Designing a minibinder against an Asgard pyridoxamine 5'-phosphate oxidase family protein

How does a small protein take hold of a surface crowded with carboxylates? That was the chemical problem posed by this site on a pyridoxamine 5'-phosphate oxidase family protein from the Asgard group. Glutamates and aspartates ran across a helix, a strand and the nearby loops, with an occasional arginine among them. Such groups are comfortable in water, and a partner has to compensate for whatever water it displaces.

The target sequence was: MEISEETQKRLKSLFDSQLNAALATSKDGKPYCCLVSFFVTDDFRYLLFATKRARLKYEQMDANPSVALLIENTKNQPDDVTEAISVSVIGTAEDIEEPNKSVYADRLAERHPKLRQFVHSEDTAIMRVVIEKMYVVTNFESVDVVEP

The 93-residue starting binder was: QVYPMKLGDILAALKKQEGLQLLNSRGLNIELQDKNGKEYTHKASDHKESRALKEGLRKKEKIKSVTLDKNNIVRITLKSGTVYSFKAKSLNQ

A model of the two together, with the target as the first chain:
Amino acid sequence: MEISEETQKRLKSLFDSQLNAALATSKDGKPYCCLVSFFVTDDFRYLLFATKRARLKYEQMDANPSVALLIENTKNQPDDVTEAISVSVIGTAEDIEEPNKSVYADRLAERHPKLRQFVHSEDTAIMRVVIEKMYVVTNFESVDVVEP
Amino acid sequence: QVYPMKLGDILAALKKQEGLQLLNSRGLNIELQDKNGKEYTHKASDHKESRALKEGLRKKEKIKSVTLDKNNIVRITLKSGTVYSFKAKSLNQ
């Protein structure tokens, strides 16, 4: 991984501090966007979240597994221009089964205790995004491209 | 080594409730394992096929019937009455 130490530190800080990501899915050229509770593995290779399999986002990922996620710490205030960080995560989503499903579900529940029942439900998919690229945006328009 | 598995073989395994296990999926690509640990892949033709196959594999003990009609409509019916259906383009895909 060819990431500066400063960028690695910013990524870890952002991912540790933000609980939700905006997920973008698509099918037949038609986009959909929603919030998901997530975590990112320490090596920046995987992003995990959970969804009911009956949801539109799941149907779209099943038809087209290419996804994007936006993680950001904006406050909707004027100083976001110089203070905020956003990361666009580009990757491919997988619906994970046992034995790894339970491991990831436990990690999601540790991060998001109020979701413990949800992430362990039979009807819930544990989605693993294989991260292909990240666009790290600082200072409004400064972009670092990361390929983990 | 991973081998392709045809739609017809998956449906037969579901109907006979054989030990075919879903490992994961990535879009329409479904990864499977038989009782001996041999791994297979199947590419579903669309989301309806993908959903039906994956739900059938997840709930194989709850399957009431697996049928194919003269219009090539596959129906996987659960004991609960839930039906997952799709049009099969080819059993050899």
């Amino acid at each position: 991984m060819e990431i500066s130490e400063e960028t690695q530190k910013r990524l870890k800080s952002l991912f540790d501090s933000q609980l939700n990501a905006a997920l973008a899915t698509s099918k037949d050229g038609k986009p959909y966007c929603c919030l998901v509770s997530f975590f990112v593995t320490d090596d920046f290779r995987y992003l995990l979240f959970a969804t009911k399999r009956a949801r539109l986002k799941y149907e779209q990922m099943d038809a087209n597994p290419s996804v994007a996620l936006l993680i950001e710490n904006t406050k909707n205030q004027p100083d976001d221009v110089t203070e905020a960080i956003s990361v666009s995560v580009i990757g491919t989503a997988e619906d994970i089964e046992e034995p790894n499903k339970s491991v990831y579900a436990d990690r999601l529940a540790e991060r998001h205790p109020k979701l413990r029942q949800f992430v362990h439900s039979e009807d819930t998919a544990i989605m693993r995004v294989v991260i292909e690229k990240m666009y790290v945006v600082t200072n409004f328009e400064s972009v670092d491209v990361v390929e983990p | 080594q991973v081998y392709p598995m045809k739609l017809g073989d998956i449906l037969a395994a579901l109907k006979k409730q054989e030990g075919l296990q879903l490992l994961n999926s990535r879009g329409l690509n479904i990864e499977l394992q038989d009782k001996n640990g041999k791994e297979y892949t199947h590419k579903a033709s669309d989301h309806k096929e993908s959903r039906a196959l994956k739900e059938g594999l997840r709930k194989k003990e709850k399957i009431k019937s697996v049928t194919l009609d003269k219009n090539n409509i596959v129906r996987i019916t659960l004991k609960s009455g839930t039906v997952y259906s799709f049009k099969a383009k080819s059993l050899n895909q």

Every structure and every effect on binding described here was computed, and none was measured.

At the start, the binder's first strand lay along the target's strand, with a backbone hydrogen bond from binder S25 to target D95. The binder's second helix reached target Y58, E59 and D62, as well as D95 and E97. Each design was built on the best one so far, the template, and compared with it. All replacements were in the binder.

Design 1. The replacements L22R, L23V, S25Y and R51E were together predicted to be very harmful. In the template, L22 had rested against target E97 and S25 had paired with the backbone of D95, while L23 grazed E97 and R51 grazed R53, A54 and D62. The variant could not be placed reliably on the target. A glutamate near D62 may have been repelled, but no single replacement could be blamed. The starting binder remained the template.

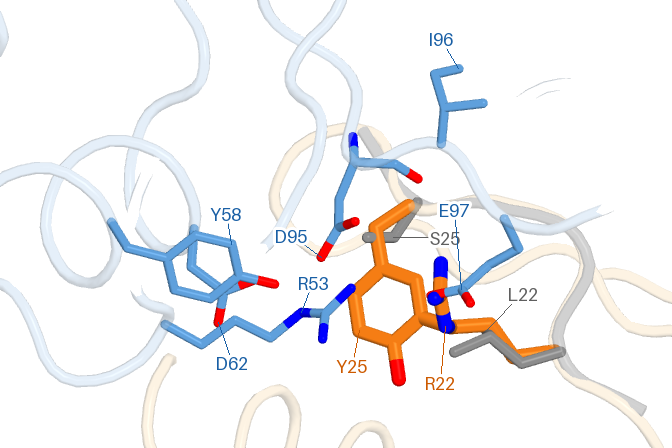
Binder replacements S25Y and L22R are laid onto the template's pose near target D62, D95 and E97, with old side chains gray, new ones orange and target residues blue. In every panel, a dashed line is a polar contact in that particular model; some don't hold up in repeat predictions, and the text doesn't count them.

Design 2. With S25H, R26E, L28I and K62Y, the binder was far less likely to bind, by the model. R26 had formed a salt bridge with target E94, and binder K62 another with target E122. S25 and L28 had made backbone hydrogen bonds to D95 and D62. No trustworthy complex emerged. Removing positive charges and adding a negative one plausibly suited this acidic surface poorly, and the template was kept.

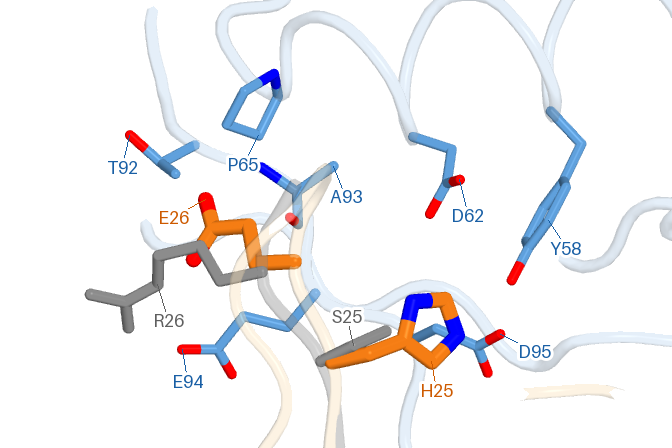
R26E and S25H are superimposed on the template's pose beside target P65, T92, E94 and D95.

Design 3. N24G, on its own, brought a predicted gain. The asparagine, in the first strand, had only brushed target D95, I96 and E97, and the glycine likewise made just glancing contact with D95 and E97. These contacts did not explain the gain, although removing a side chain may have let the two strands settle together more easily. G24 was carried into the new template.

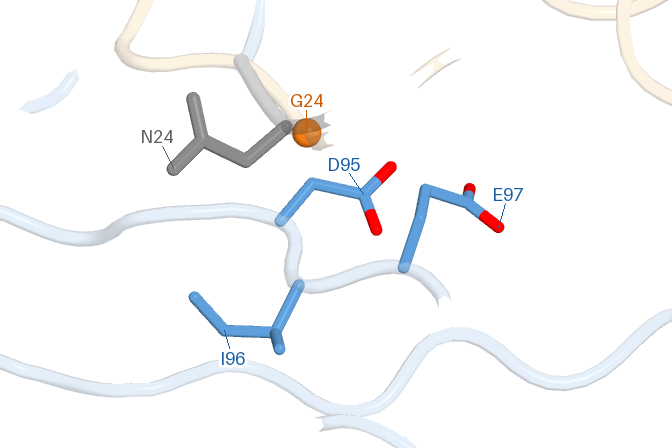
N24G is shown beside target D95, I96 and E97.

Design 4. The pair L23M and H47V was predicted to be beneficial. Position 23 had a backbone hydrogen bond to target E97 both before and after. In the second helix, H47 had leaned on E59 and D62 and hydrogen-bonded to D62, whereas valine lay against D62 and A63. A compact nonpolar group may have suited the methyl of A63, though the two replacements were not separated. Both entered the template, despite binder E31 now sitting near the like charge of target E94.

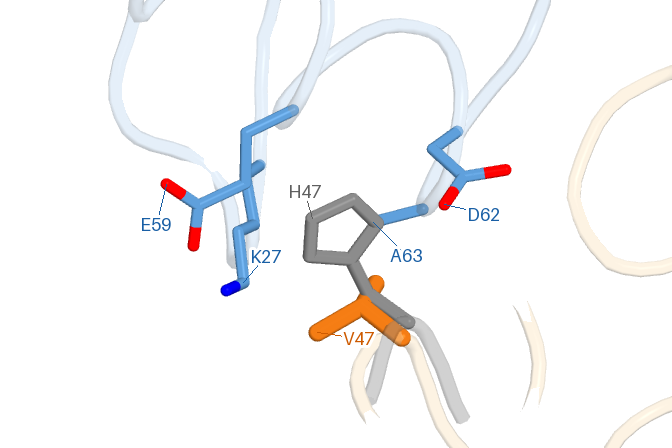
H47V is shown with target E59, D62 and A63.

Design 5. Combining M23L, S25K, R26S and E31R gave what was expected to be a stronger binder. Position 23 returned to leucine and kept its backbone bond to target E97. K25 preserved the backbone pairing with D95 and added both a salt bridge to D62 and a hydrogen bond to that residue's backbone. S26 gave up the arginine's salt bridge to E94, but still lay against E94 and hydrogen-bonded to the backbone of A93. R31, in the second strand, turned a repulsion from E94 into a salt bridge, at the price of approaching target R128.

Elsewhere, binder R51 gained salt bridges to target E59 and D62, while L28, V47 and S50 lost interactions with D62. The likely lesson was that positive charges had become better placed, though the credit belonged to the set. This design became the template.

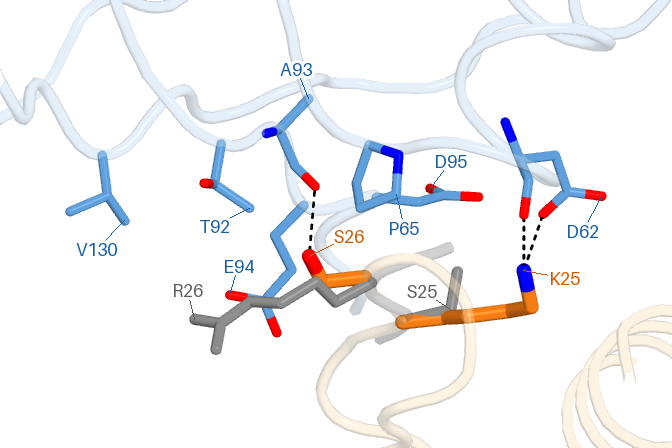
R26S and S25K are shown with target D62, A93, E94 and D95.

Design 6. A large predicted loss followed G27K and R51H. G27, in the loop after the first strand, had sat lightly against target D62, A63 and P65, and R51 had bridged E59 and D62. The model found no convincing arrangement for the variant. Histidine is shorter than arginine and mostly uncharged, so it may have failed to hold those acids, and lysine may have crowded the loop. Neither replacement was retained.

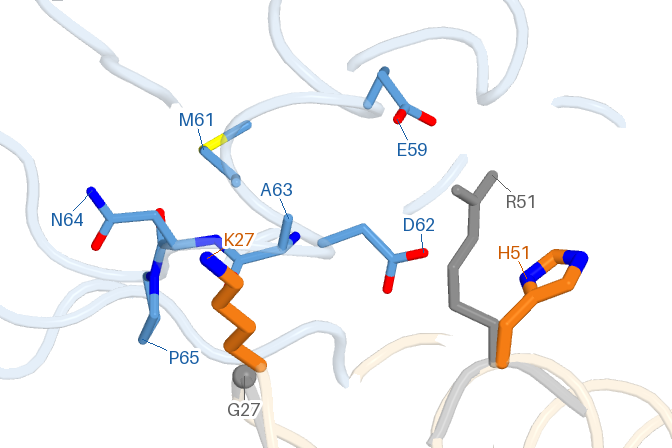
R51H and G27K are laid onto the template's pose near target E59, D62, A63 and P65.

Design 7. L23Y, K25R, G27L and R31K were predicted to be strongly deleterious as a group. The template had used L23 and K25 for strand pairing, K25 for a salt bridge to target D62, and R31 for one to E94. No dependable pose remained. Because the formal charge was unchanged, size or shape was the likelier cause. G27 had been enlarged here and in design 6, which suggested limited room without proving it. The template stood.

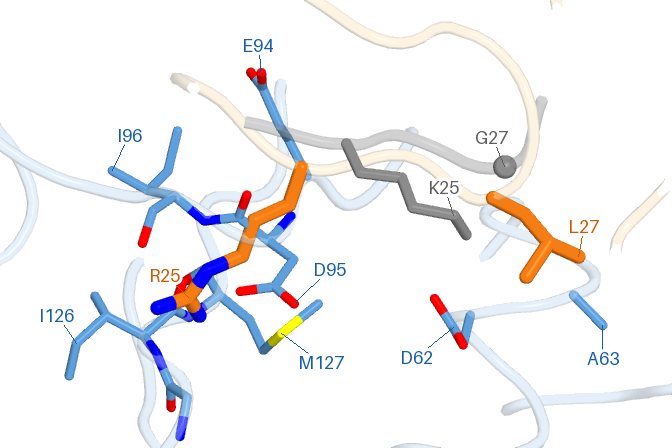
K25R and G27L are overlaid on the template's pose among target D62, A63, E94 and D95.

Design 8. The variant carrying L22F, L23F, R31K and R51Q was expected to be a much weaker binder. F22 lay against target D95 and E97, and F23 kept the backbone bond to E97 while reaching E98 and P99. K31 retained the salt bridge to E94. However, Q51 offered only a hydrogen bond to D62 where arginine had paired with both E59 and D62, and binder R58 lost its hold on E97. Extra aromatic contact apparently could not compensate, so the design was set aside.

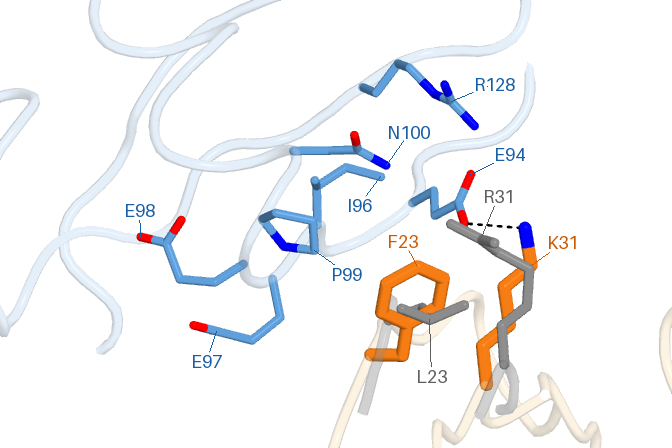
L23F and R31K are shown with target E94, E97, E98, P99 and R128.

Design 9. G24N with R58E was predicted to be severely harmful. G24 had skimmed the target strand from E94 to E97. R58, in the second helix, had formed a salt bridge with E97 and rested against both E97 and the like-charged R53. The variant had no credible placement. It undid the gain of design 3 and put an acid where it would face E97, and both changes may have contributed. The template was unchanged.

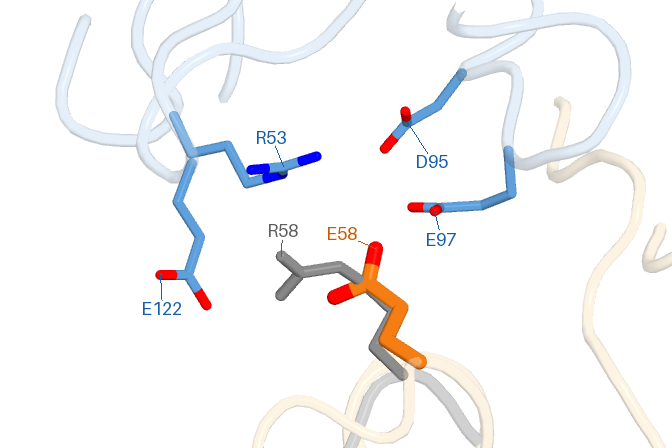
R58E is laid onto the template's pose near target R53, D95, E97 and E122.

Design 10. R58I alone made the protein less likely to bind, by the model. Isoleucine still touched target E97, but the salt bridge and the contact with R53 were gone. Relief from the repulsion of R53 evidently did not make up the difference, suggesting that arginine's reach and charge were useful here. R58 stayed.

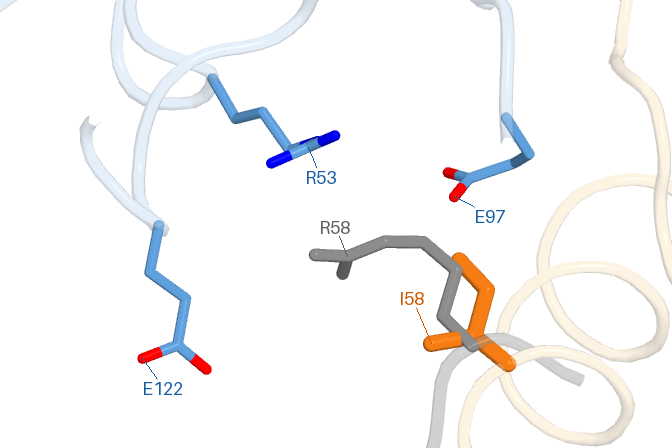
R58I is shown with target R53, E97 and E122.

Design 11. For S26F and R58H, the result was a large predicted loss. F26 spread over target T92, A93, E94 and V130 but gave up the serine's hydrogen bond to the A93 backbone. H58 scarcely reached E97. Binder R51 also lost its salt bridge to E59, while K54 lost its own to D62 and came near target R53. Broader packing again seemed a poor exchange for polar contacts, and the template was retained.

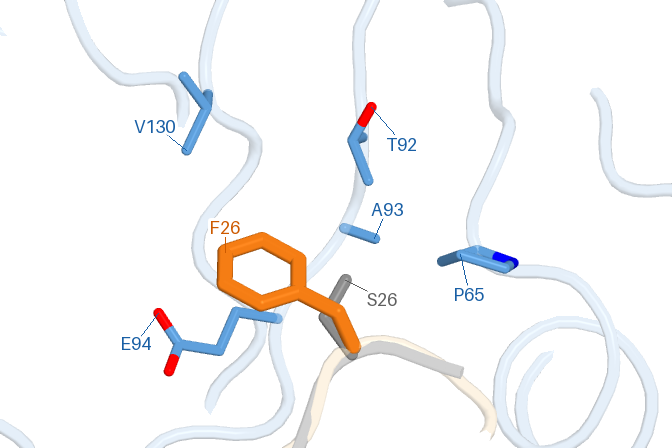
S26F is shown against target T92, A93, E94 and V130.

Design 12. Together, L22V and L23V were predicted to be deleterious. V23 kept the backbone bond to target E97, but V22 only grazed E97 and E98, where leucine had rested firmly on E97. Binder K54 switched its salt bridge from D62 to D95 and approached R53, while R58 left its packing against R53 and neared target K101. The shorter side chains may have let the interface shift toward these like charges. Both leucines were kept.

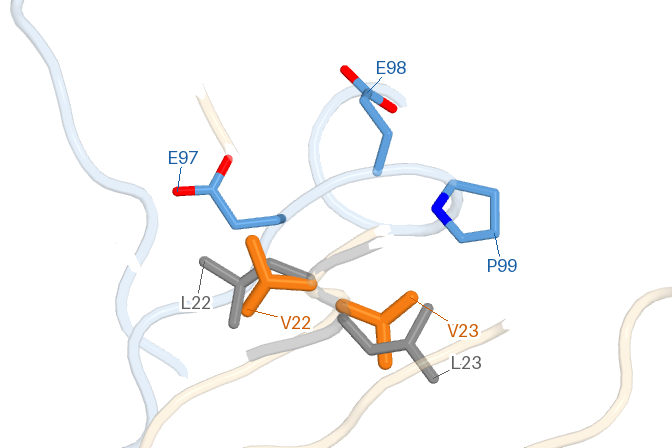
L23V and L22V are shown beside target E97, E98 and P99.

Design 13. K54A and R58E yielded what was expected to be a far weaker binder. K54 had hydrogen-bonded to target Y58 and formed a salt bridge with D62, whereas alanine made no lasting contact. E58 faced the like charge of E97, consistent with the suspicion raised by design 9. K25 also lost its bond to the D62 backbone, and R51 its bridge to E59. The template stayed as it was.

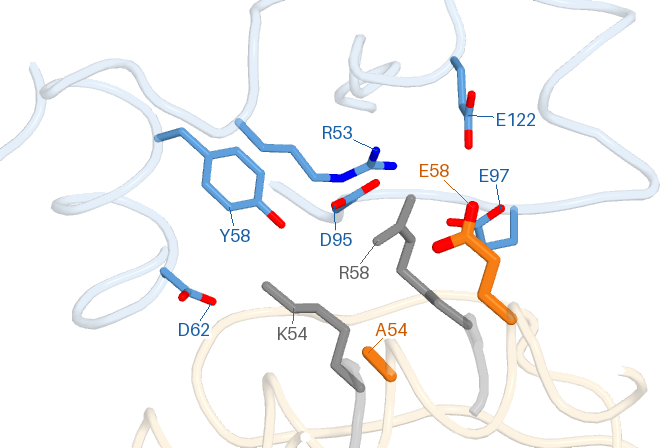
R58E and K54A are shown with target R53, Y58, D62 and E97.

Design 14. K54F by itself was predicted to be neutral. The ring abandoned the lysine's contacts with target Y58 and D62 and settled against R53 and D95. Binder K25 took over hydrogen bonding to Y58, and V47 regained contact with D62. These gains may have offset the loss of K25's bond to the D62 backbone and of the bridges from R51 to E59 and R58 to E97. Neither bridge, then, appeared indispensable. With no clear advantage, F54 was not adopted.

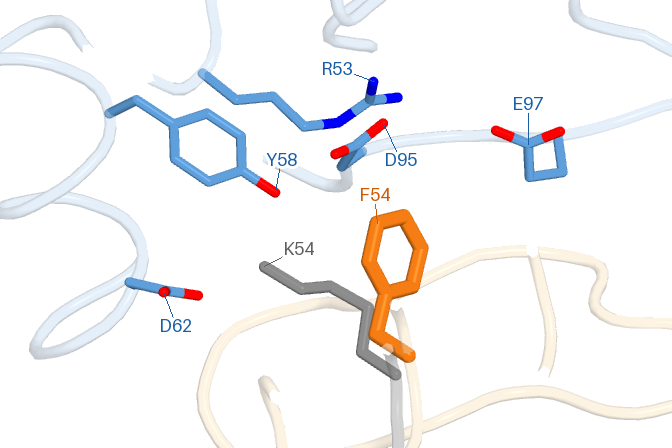
K54F is shown among target R53, Y58, D62 and D95.

Design 15. S26L, R51H, K54L and R58W made the protein much less likely to bind, by the model. The original residues had bonded to the backbone of target A93 and formed salt bridges with E59, D62 and E97. The variant could not be positioned with any confidence. Stripping so much positive charge from the second helix probably hurt, although the individual effects were unresolved. None was carried forward.

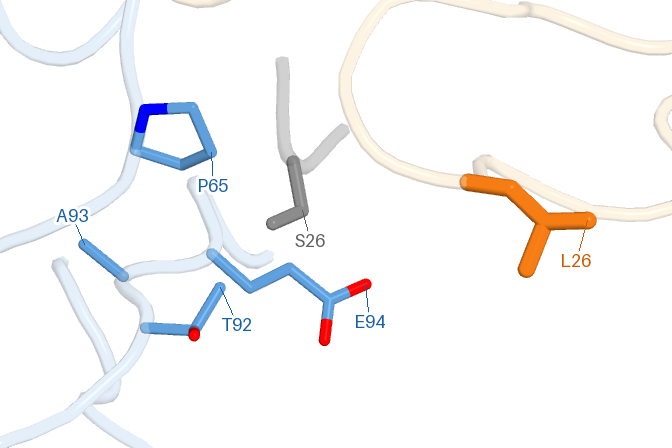
S26L is laid onto the template's pose beside target P65, T92, A93 and E94.

The best overall was design 5, which differed from the start by N24G, S25K, R26S, E31R and H47V. It was predicted to be a far stronger binder than the starting protein, and its interface was modelled with confidence.

Its sequence was: QVYPMKLGDILAALKKQEGLQLLGKSGLNIRLQDKNGKEYTHKASDVKESRALKEGLRKKEKIKSVTLDKNNIVRITLKSGTVYSFKAKSLNQ

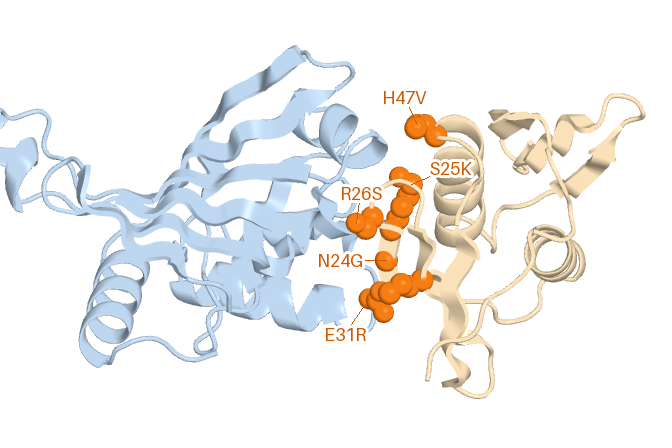
The whole final complex is shown with the target pale blue, the binder pale orange and the side chains that differ from the start as orange spheres.

What, then, did this target want? The predictions favored a binder strand paired through its backbone, from positions 23 and 25 to target E97 and D95, with leucines at 22 and 23, glycine at 24 and a small hydrogen-bonding residue at 26. Around that strand they favored long positive side chains: K25 for target D62, R31 for E94, R51 for E59 and D62, and R58 for E97. Valine at 47 suited target A63, and position 54 accepted either lysine or phenylalanine. Only the preferences at 24, 54 and 58 were tested singly.

The predictions argued against acids or uncharged residues at 51 and 58, against enlarging G27, and against shortening both leucines. They also discouraged trading hydrogen bonds and salt bridges for bulky nonpolar contact along the strand, and suggested care in placing positive groups near the target's own R53 and K101.